Scientist: An arginine on a helix of our target, the Bola-like protein, meets both a phenylalanine and an aspartate of the starting nanobody.

The target sequence is: MLTLRRGLAASRALRRFSTKPNLTPPANLSEGERLIYEKLTDKFLPTELAVQDISGGCGDFYAIKIASEAFKGLSTLNQHRLVTRVLKQEIEGIHGLQVKTIPPSSES

The starting nanobody is: QLQLVESGGGLVQAGGSMRLSCAASGSISNNLMGWHRQAPGKQRELVAAILDVGPFYDDSVKGRFTISRDNTKNTVYLQMNSLKVEDTAVYYCARVGLPPSSAGYWGQGTQVTVSS

Here is the predicted structure of the unmutated complex.
Amino acid sequence: MLTLRRGLAASRALRRFSTKPNLTPPANLSEGERLIYEKLTDKFLPTELAVQDISGGCGDFYAIKIASEAFKGLSTLNQHRLVTRVLKQEIEGIHGLQVKTIPPSSES
Amino acid sequence: QLQLVESGGGLVQAGGSMRLSCAASGSISNNLMGWHRQAPGKQRELVAAILDVGPFYDDSVKGRFTISRDNTKNTVYLQMNSLKVEDTAVYYCARVGLPPSSAGYWGQGTQVTVSS
Repeated sequence: MLTLRRGLAASRALRRFSTKPNLTPPANLSEGERLIYEKLTDKFLPTELAVQDISGGCGDFYAIKIASEAFKGLSTLNQHRLVTRVLKQEIEGIHGLQVKTIPPSSES
Repeated sequence: QLQLVESGGGLVQAGGSMRLSCAASGSISNNLMGWHRQAPGKQRELVAAILDVGPFYDDSVKGRFTISRDNTKNTVYLQMNSLKVEDTAVYYCARVGLPPSSAGYWGQGTQVTVSS
């Protein structure tokens, strides 16, 4: 059963017992940003996700912020490795990736 | 929604080997499957995952554990070699990215106990 957090404020933003965390992609993602966003959403089922081309639109460098249960108990290095391994095909040939991973907090 | 059932756990002496199996009630080919473990007094941790580009391993098991899957049988395996007392834990098969409270995406767990 998924945690019933954010959807409480909206009368229609409810999840079903079988619903995974469901993010709405930002409007106006570039093609490269969208491909990465969709892959990470599909594989990590994140509770937070942001993907931004920080190379001025060249598609050569991306910043990623991602919160997921997959990161629980992993060192920061292994969290980043997991993300970059999952994205290997999508980031083949780019110059860089800035990753911020957010594991779940047991206190809040 | 999947139903995941682990098997193959038990008692084994240090240095020994054991293979865990995770049978799924449906297709696993579109899911990022992995094995997690939780030792007494420790946080649950991802041990291994099946990625499109090959397996991922936590550093504590690299070189000793091998994850694999058979999509035709909807089964994920964890081959554990050179077992250490520190590997003693409950091992869970799960869809990576979902918490244990997500019914149908986490198994009930199988105990692995490594004795000296």

That arginine is target R81, numbering sequentially along each chain rather than by an antibody scheme. How are the mutants judged?

Colleague: Structures and outcomes are computed rather than measured, with each effect taken from a comparison of predicted interfaces. Each mutant is built on the best design so far, the baseline, and compared with it.

Scientist: Take R95Y+G97S in CDR3. Binder R95 hydrogen-bonds to the backbone of target D42 and K43 and rests against K43 and L45. G97 grazes target F44, L45, S68, E69 and A70. Does the pair improve or worsen predicted binding?

Colleague: It worsens it greatly, leaving no reliable pose. Lost hydrogen bonds or crowding at the glycine could be responsible, but the two mutations can't be separated.

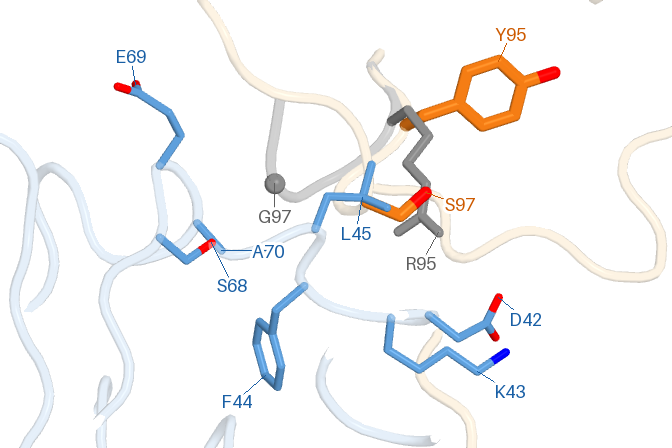
R95Y+G97S is overlaid on the baseline pose, with old side chains gray, new ones orange, and target residues including D42, K43 and L45 blue. Throughout, dashed lines are the polar contacts of just the one model drawn; the discussion ignores those that don't recur across predictions.

Scientist: In CDR2, V53 lies against target K88. Give me a call on V53I: keep, cut, or indifferent?

Colleague: Cut; predicted binding is far worse. The binder's placement becomes uncertain, so no contacts explain it, though there may be little room for an extra methyl group.

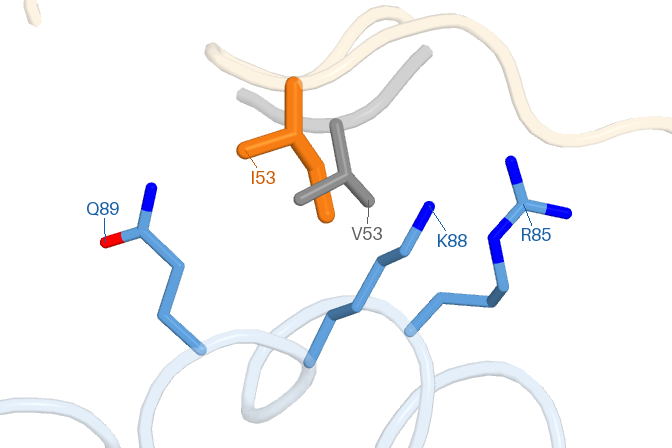
V53I is shown with target R85, K88 and Q89.

Scientist: CDR2's F56 sits against target N78, R81 and L82, and CDR3's P99 against target E69. Could F56V+P99Q boost affinity?

Colleague: No, it is predicted to reduce binding sharply, and no convincing complex forms. Valine may cover too little of the helix, glutamine may loosen the loop, or both.

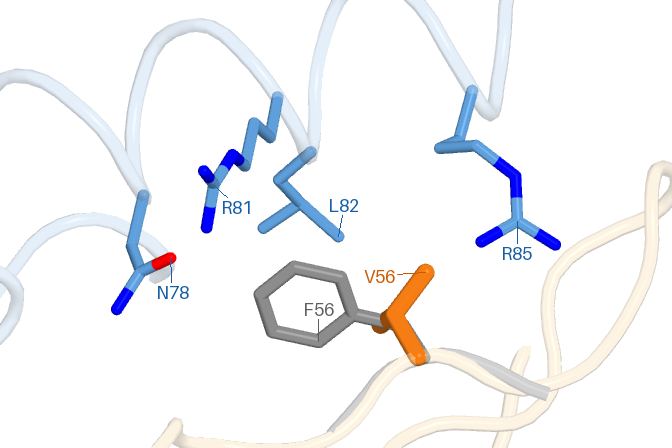
F56V is overlaid on the baseline pose beside target N78, R81, L82 and R85.

Scientist: Y105 in CDR3 leans on target K20. Where does Y105E land relative to the baseline?

Colleague: Below it in the predictions, without a dependable pose. Glutamate could in principle pair with lysine, but the ring's contact with the lysine's hydrocarbon stem may be worth more.

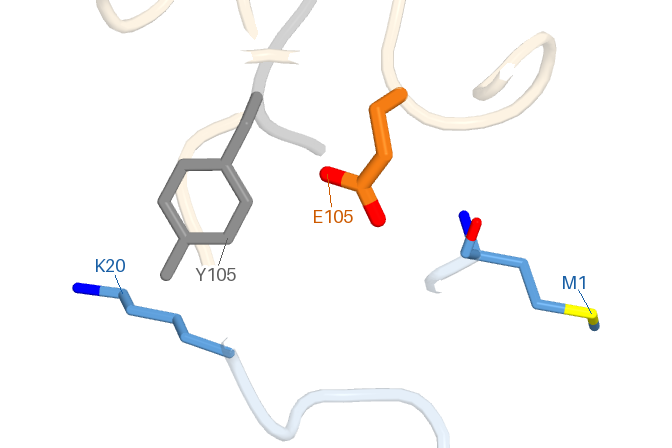
Y105E is overlaid on the baseline pose with target M1 and K20.

Scientist: V96 in CDR3 contacts target A70. Does V96L help or hurt?

Colleague: It hurts predicted binding badly, and the nanobody has no clear placement. Compact valine probably fits against the alanine in a way that longer leucine cannot.

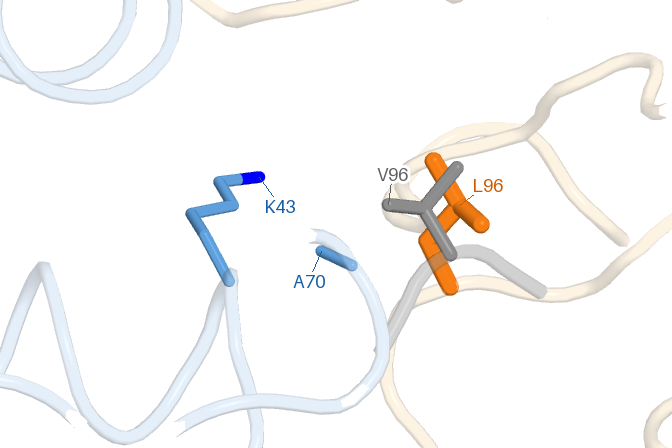
V96L is overlaid on the baseline pose near target K43 and A70.

Scientist: N31 in CDR1 only brushes target K20. What's your call on N31Y?

Colleague: Keep; predicted binding improves, making this the baseline. Y31 just grazes target K43, while binder V53 gains contact with target Q89 and binder R95 loses its hydrogen bond to the K43 backbone. These contacts don't clearly explain the gain.

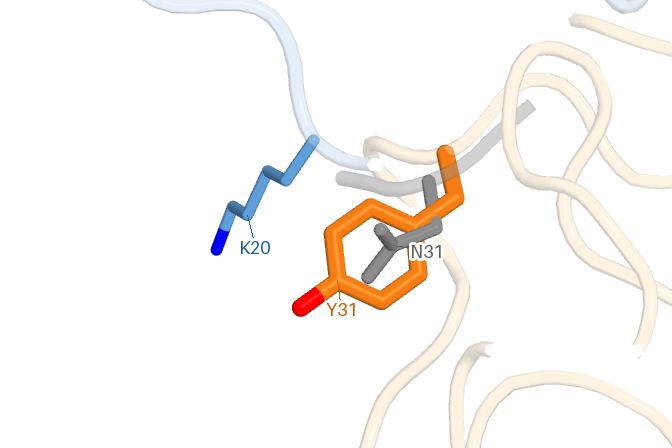
N31Y is shown with target K20.

Scientist: Back to CDR3's G97, which skims the target around F44 and A70. Could G97N alone strengthen binding?

Colleague: No, predicted binding falls steeply, with no trustworthy pose. Both mutants that add a side chain here fare poorly, suggesting a tight space or a backbone shape that needs glycine.

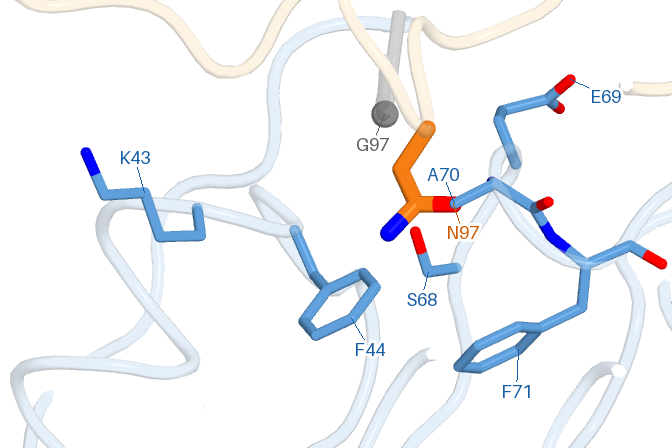
G97N is overlaid on the baseline pose among target K43, F44, S68, E69, A70 and F71.

Scientist: The backbone of P55 in CDR2 hydrogen-bonds to target R85. Where does P55Q land?

Colleague: Far below the baseline, and its predicted placement is unresolved. Glutamine has the same backbone carbonyl, so proline's contribution may be to hold the loop in shape for that bond.

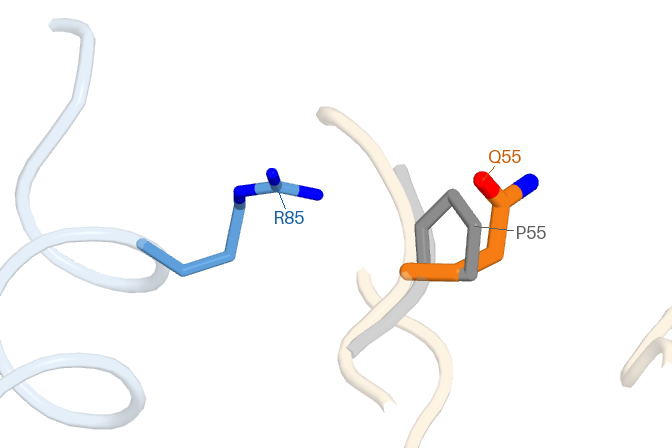
P55Q is overlaid on the baseline pose beside target R85.

Scientist: CDR3's R95 and L98 both rest on target L45. Does R95L+L98W improve or worsen binding?

Colleague: It worsens predicted binding severely, and no credible pose emerges. Tryptophan may be too bulky, or the arginine may be missed; neither is tested alone.

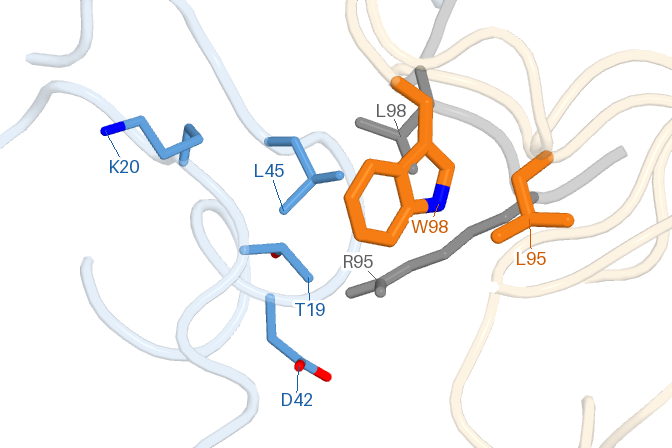
R95L+L98W is shown with target T19, K20, D42 and L45.

Scientist: L32 in CDR1 lies against target K43, while S101 in CDR3 has no consistent partner. Keep or cut L32F+S101N?

Colleague: Cut; modelled binding is much worse and the complex is poorly defined. I suspect the ring crowds the target helix, but an effect of S101N on its loop remains possible.

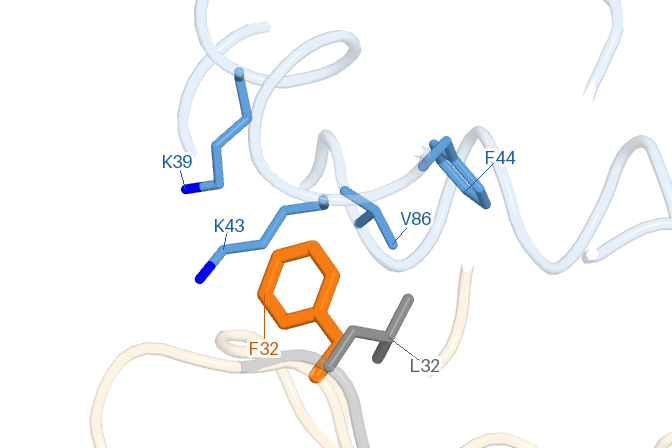
L32F is overlaid on the baseline pose near target K39, K43, F44 and V86.

Scientist: Binder L98 still rests on target L45. Could L98V raise affinity?

Colleague: Yes, the predicted gain is large, and V98 joins Y31 in the baseline. Valine only lightly touches target L45 and E69, so added contact isn't the explanation. A shorter, beta-branched side chain may let CDR3 settle more comfortably.

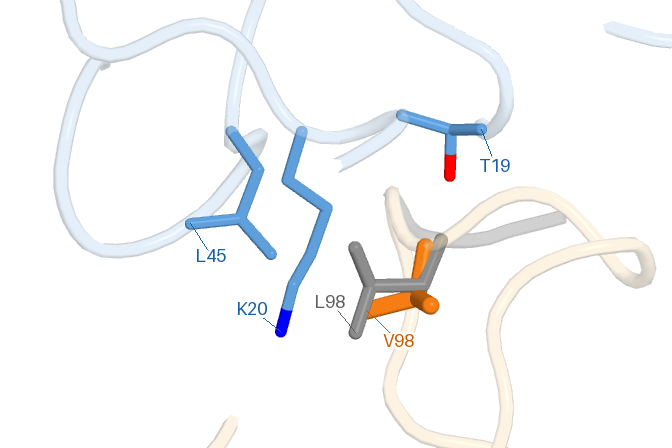
L98V is shown with target T19, K20 and L45.

Scientist: Next door, binder P99 contacts target E69. How does P99N compare with the new baseline?

Colleague: It is predicted far below it, with no settled pose. Proline's rigidity probably supports CDR3, which could also account for some of the loss with F56V+P99Q.

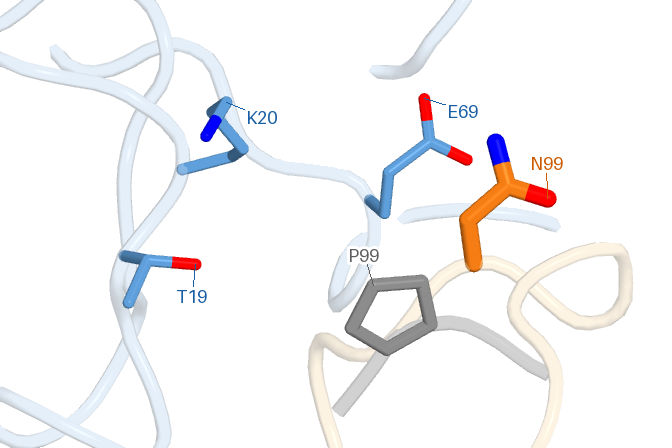
P99N is shown with target T19, K20 and E69.

Scientist: L51 in CDR2 now sits against target V86. Is binding better or worse with L51E?

Colleague: Better, by prediction, so it is carried forward. E51 brushes target K39, K43, R85 and V86, and binder L32 gains packing against target F44 and V86. A negative charge plausibly suits those three basic neighbors, and the leucine's closer fit may help too.

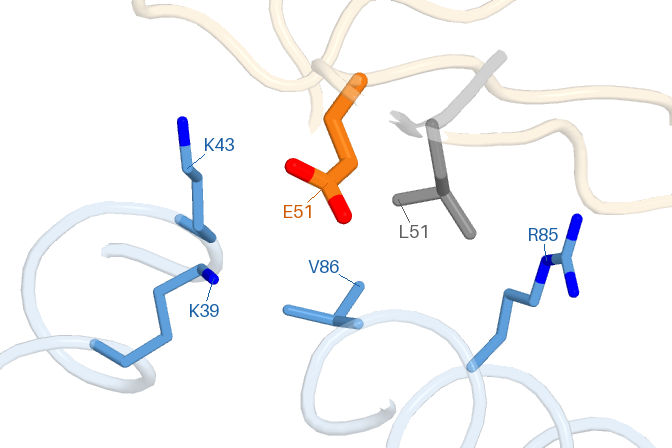
L51E is shown with target K39, K43, R85 and V86.

Scientist: Given those light contacts at binder E51, what about E51D: keep, cut, or indifferent?

Colleague: Indifferent; predicted binding is about flat, and E51 stays. D51 forms salt bridges with target K43 and R85, and binder D52 gains one with K43. However, binder N30 loses its backbone hydrogen bond to K43, and binder L32 loses packing against K43 and V86. The gains and losses may cancel.

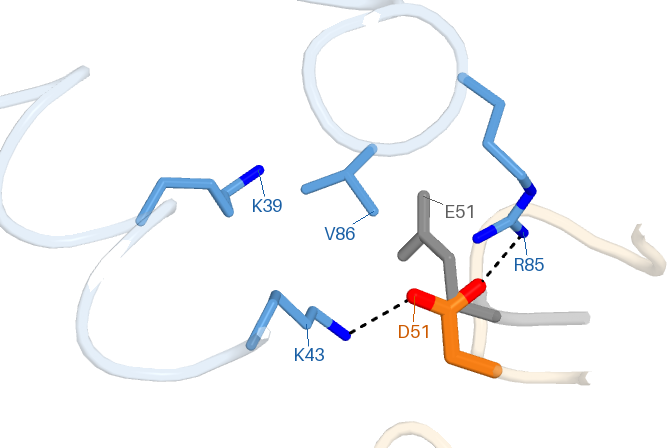
E51D is shown with target K39, K43, R85 and V86.

Scientist: In CDR2, Y57 grazes target N78, while D58 hydrogen-bonds to N78 and lies against target L74. Could Y57H+D58S boost binding?

Colleague: Yes, it is predicted to, and the pair enters the baseline. The H57 backbone hydrogen-bonds to target R81, while S58 only skims target L74, N78 and R81. Binder D59 gains packing and a backbone hydrogen bond with N78, and binder L46 reaches target L82. The nanobody may sit better along this helix, though this mutant alone can't say which mutation matters.

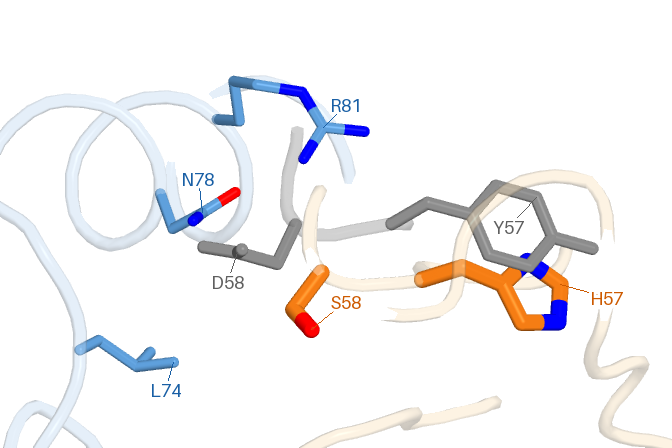
Y57H+D58S is shown with target L74, N78 and R81.

Scientist: S58D swaps that lightly touching binder serine back to aspartate while retaining H57. Where does it land?

Colleague: About on par in the predictions, so S58 stays. D58 contacts and hydrogen-bonds to target N78 without a clear benefit. Since either residue serves, Y57H probably supplies the preceding gain.

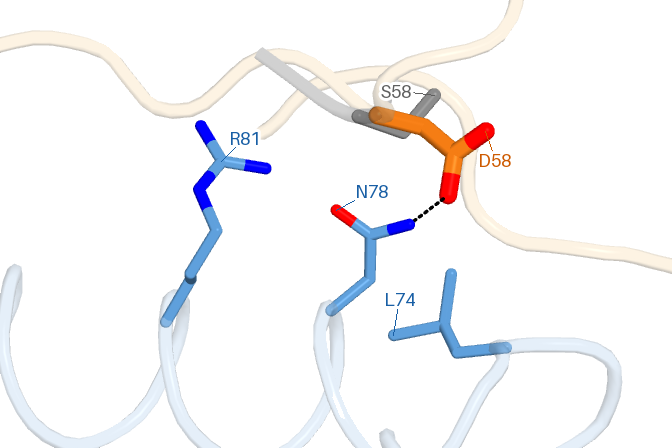
S58D is shown with target L74, N78 and R81.

Scientist: Which design ranks highest overall?

Colleague: The one carrying N31Y+L51E+Y57H+D58S+L98V. It is predicted to bind far better than the start, and its interface is modelled with confidence.

Its sequence is: QLQLVESGGGLVQAGGSMRLSCAASGSISNYLMGWHRQAPGKQRELVAAIEDVGPFHSDSVKGRFTISRDNTKNTVYLQMNSLKVEDTAVYYCARVGVPPSSAGYWGQGTQVTVSS

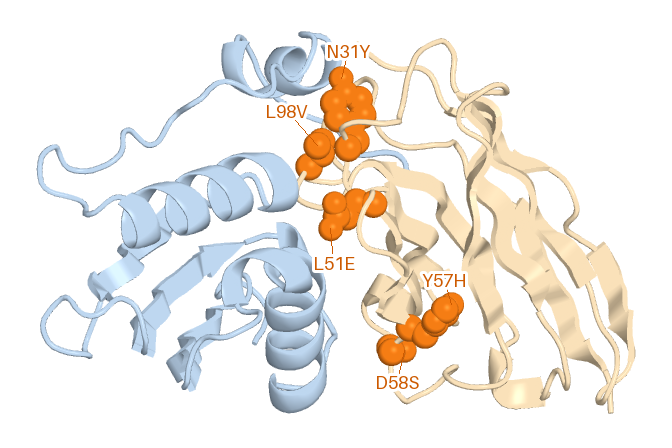
The whole final complex shows the target in pale blue and the binder in pale orange, with side chains that differ from the start as orange spheres.

Scientist: So what does this target want from a binder?

Colleague: Near target K39, K43 and R85, the predictions favor an acid at binder position 51, with glutamate and aspartate about equal. In the final model E51 forms a salt bridge with K43, while binder L32 covers target K43, F44 and V86. Tyrosine is preferred to asparagine at binder position 31, for unclear reasons.

Along the target helix from N78 to R85, the model uses backbone hydrogen bonds from binder P55, H57 and D59, hydrophobic packing from binder L46 and F56, and a salt bridge from D59 to target R81. The predictions favor proline at 55 and probably histidine at 57, while 58 accepts serine or aspartate.

Near target L45 and A70, they favor a compact CDR3 stretch of V96, G97, V98 and P99. They argue against enlarging binder positions 53, 96 or 97, replacing P55 or P99, or trading Y105 for glutamate. Retaining binder L32, F56 and R95 also looks prudent, though that evidence comes only from paired mutations.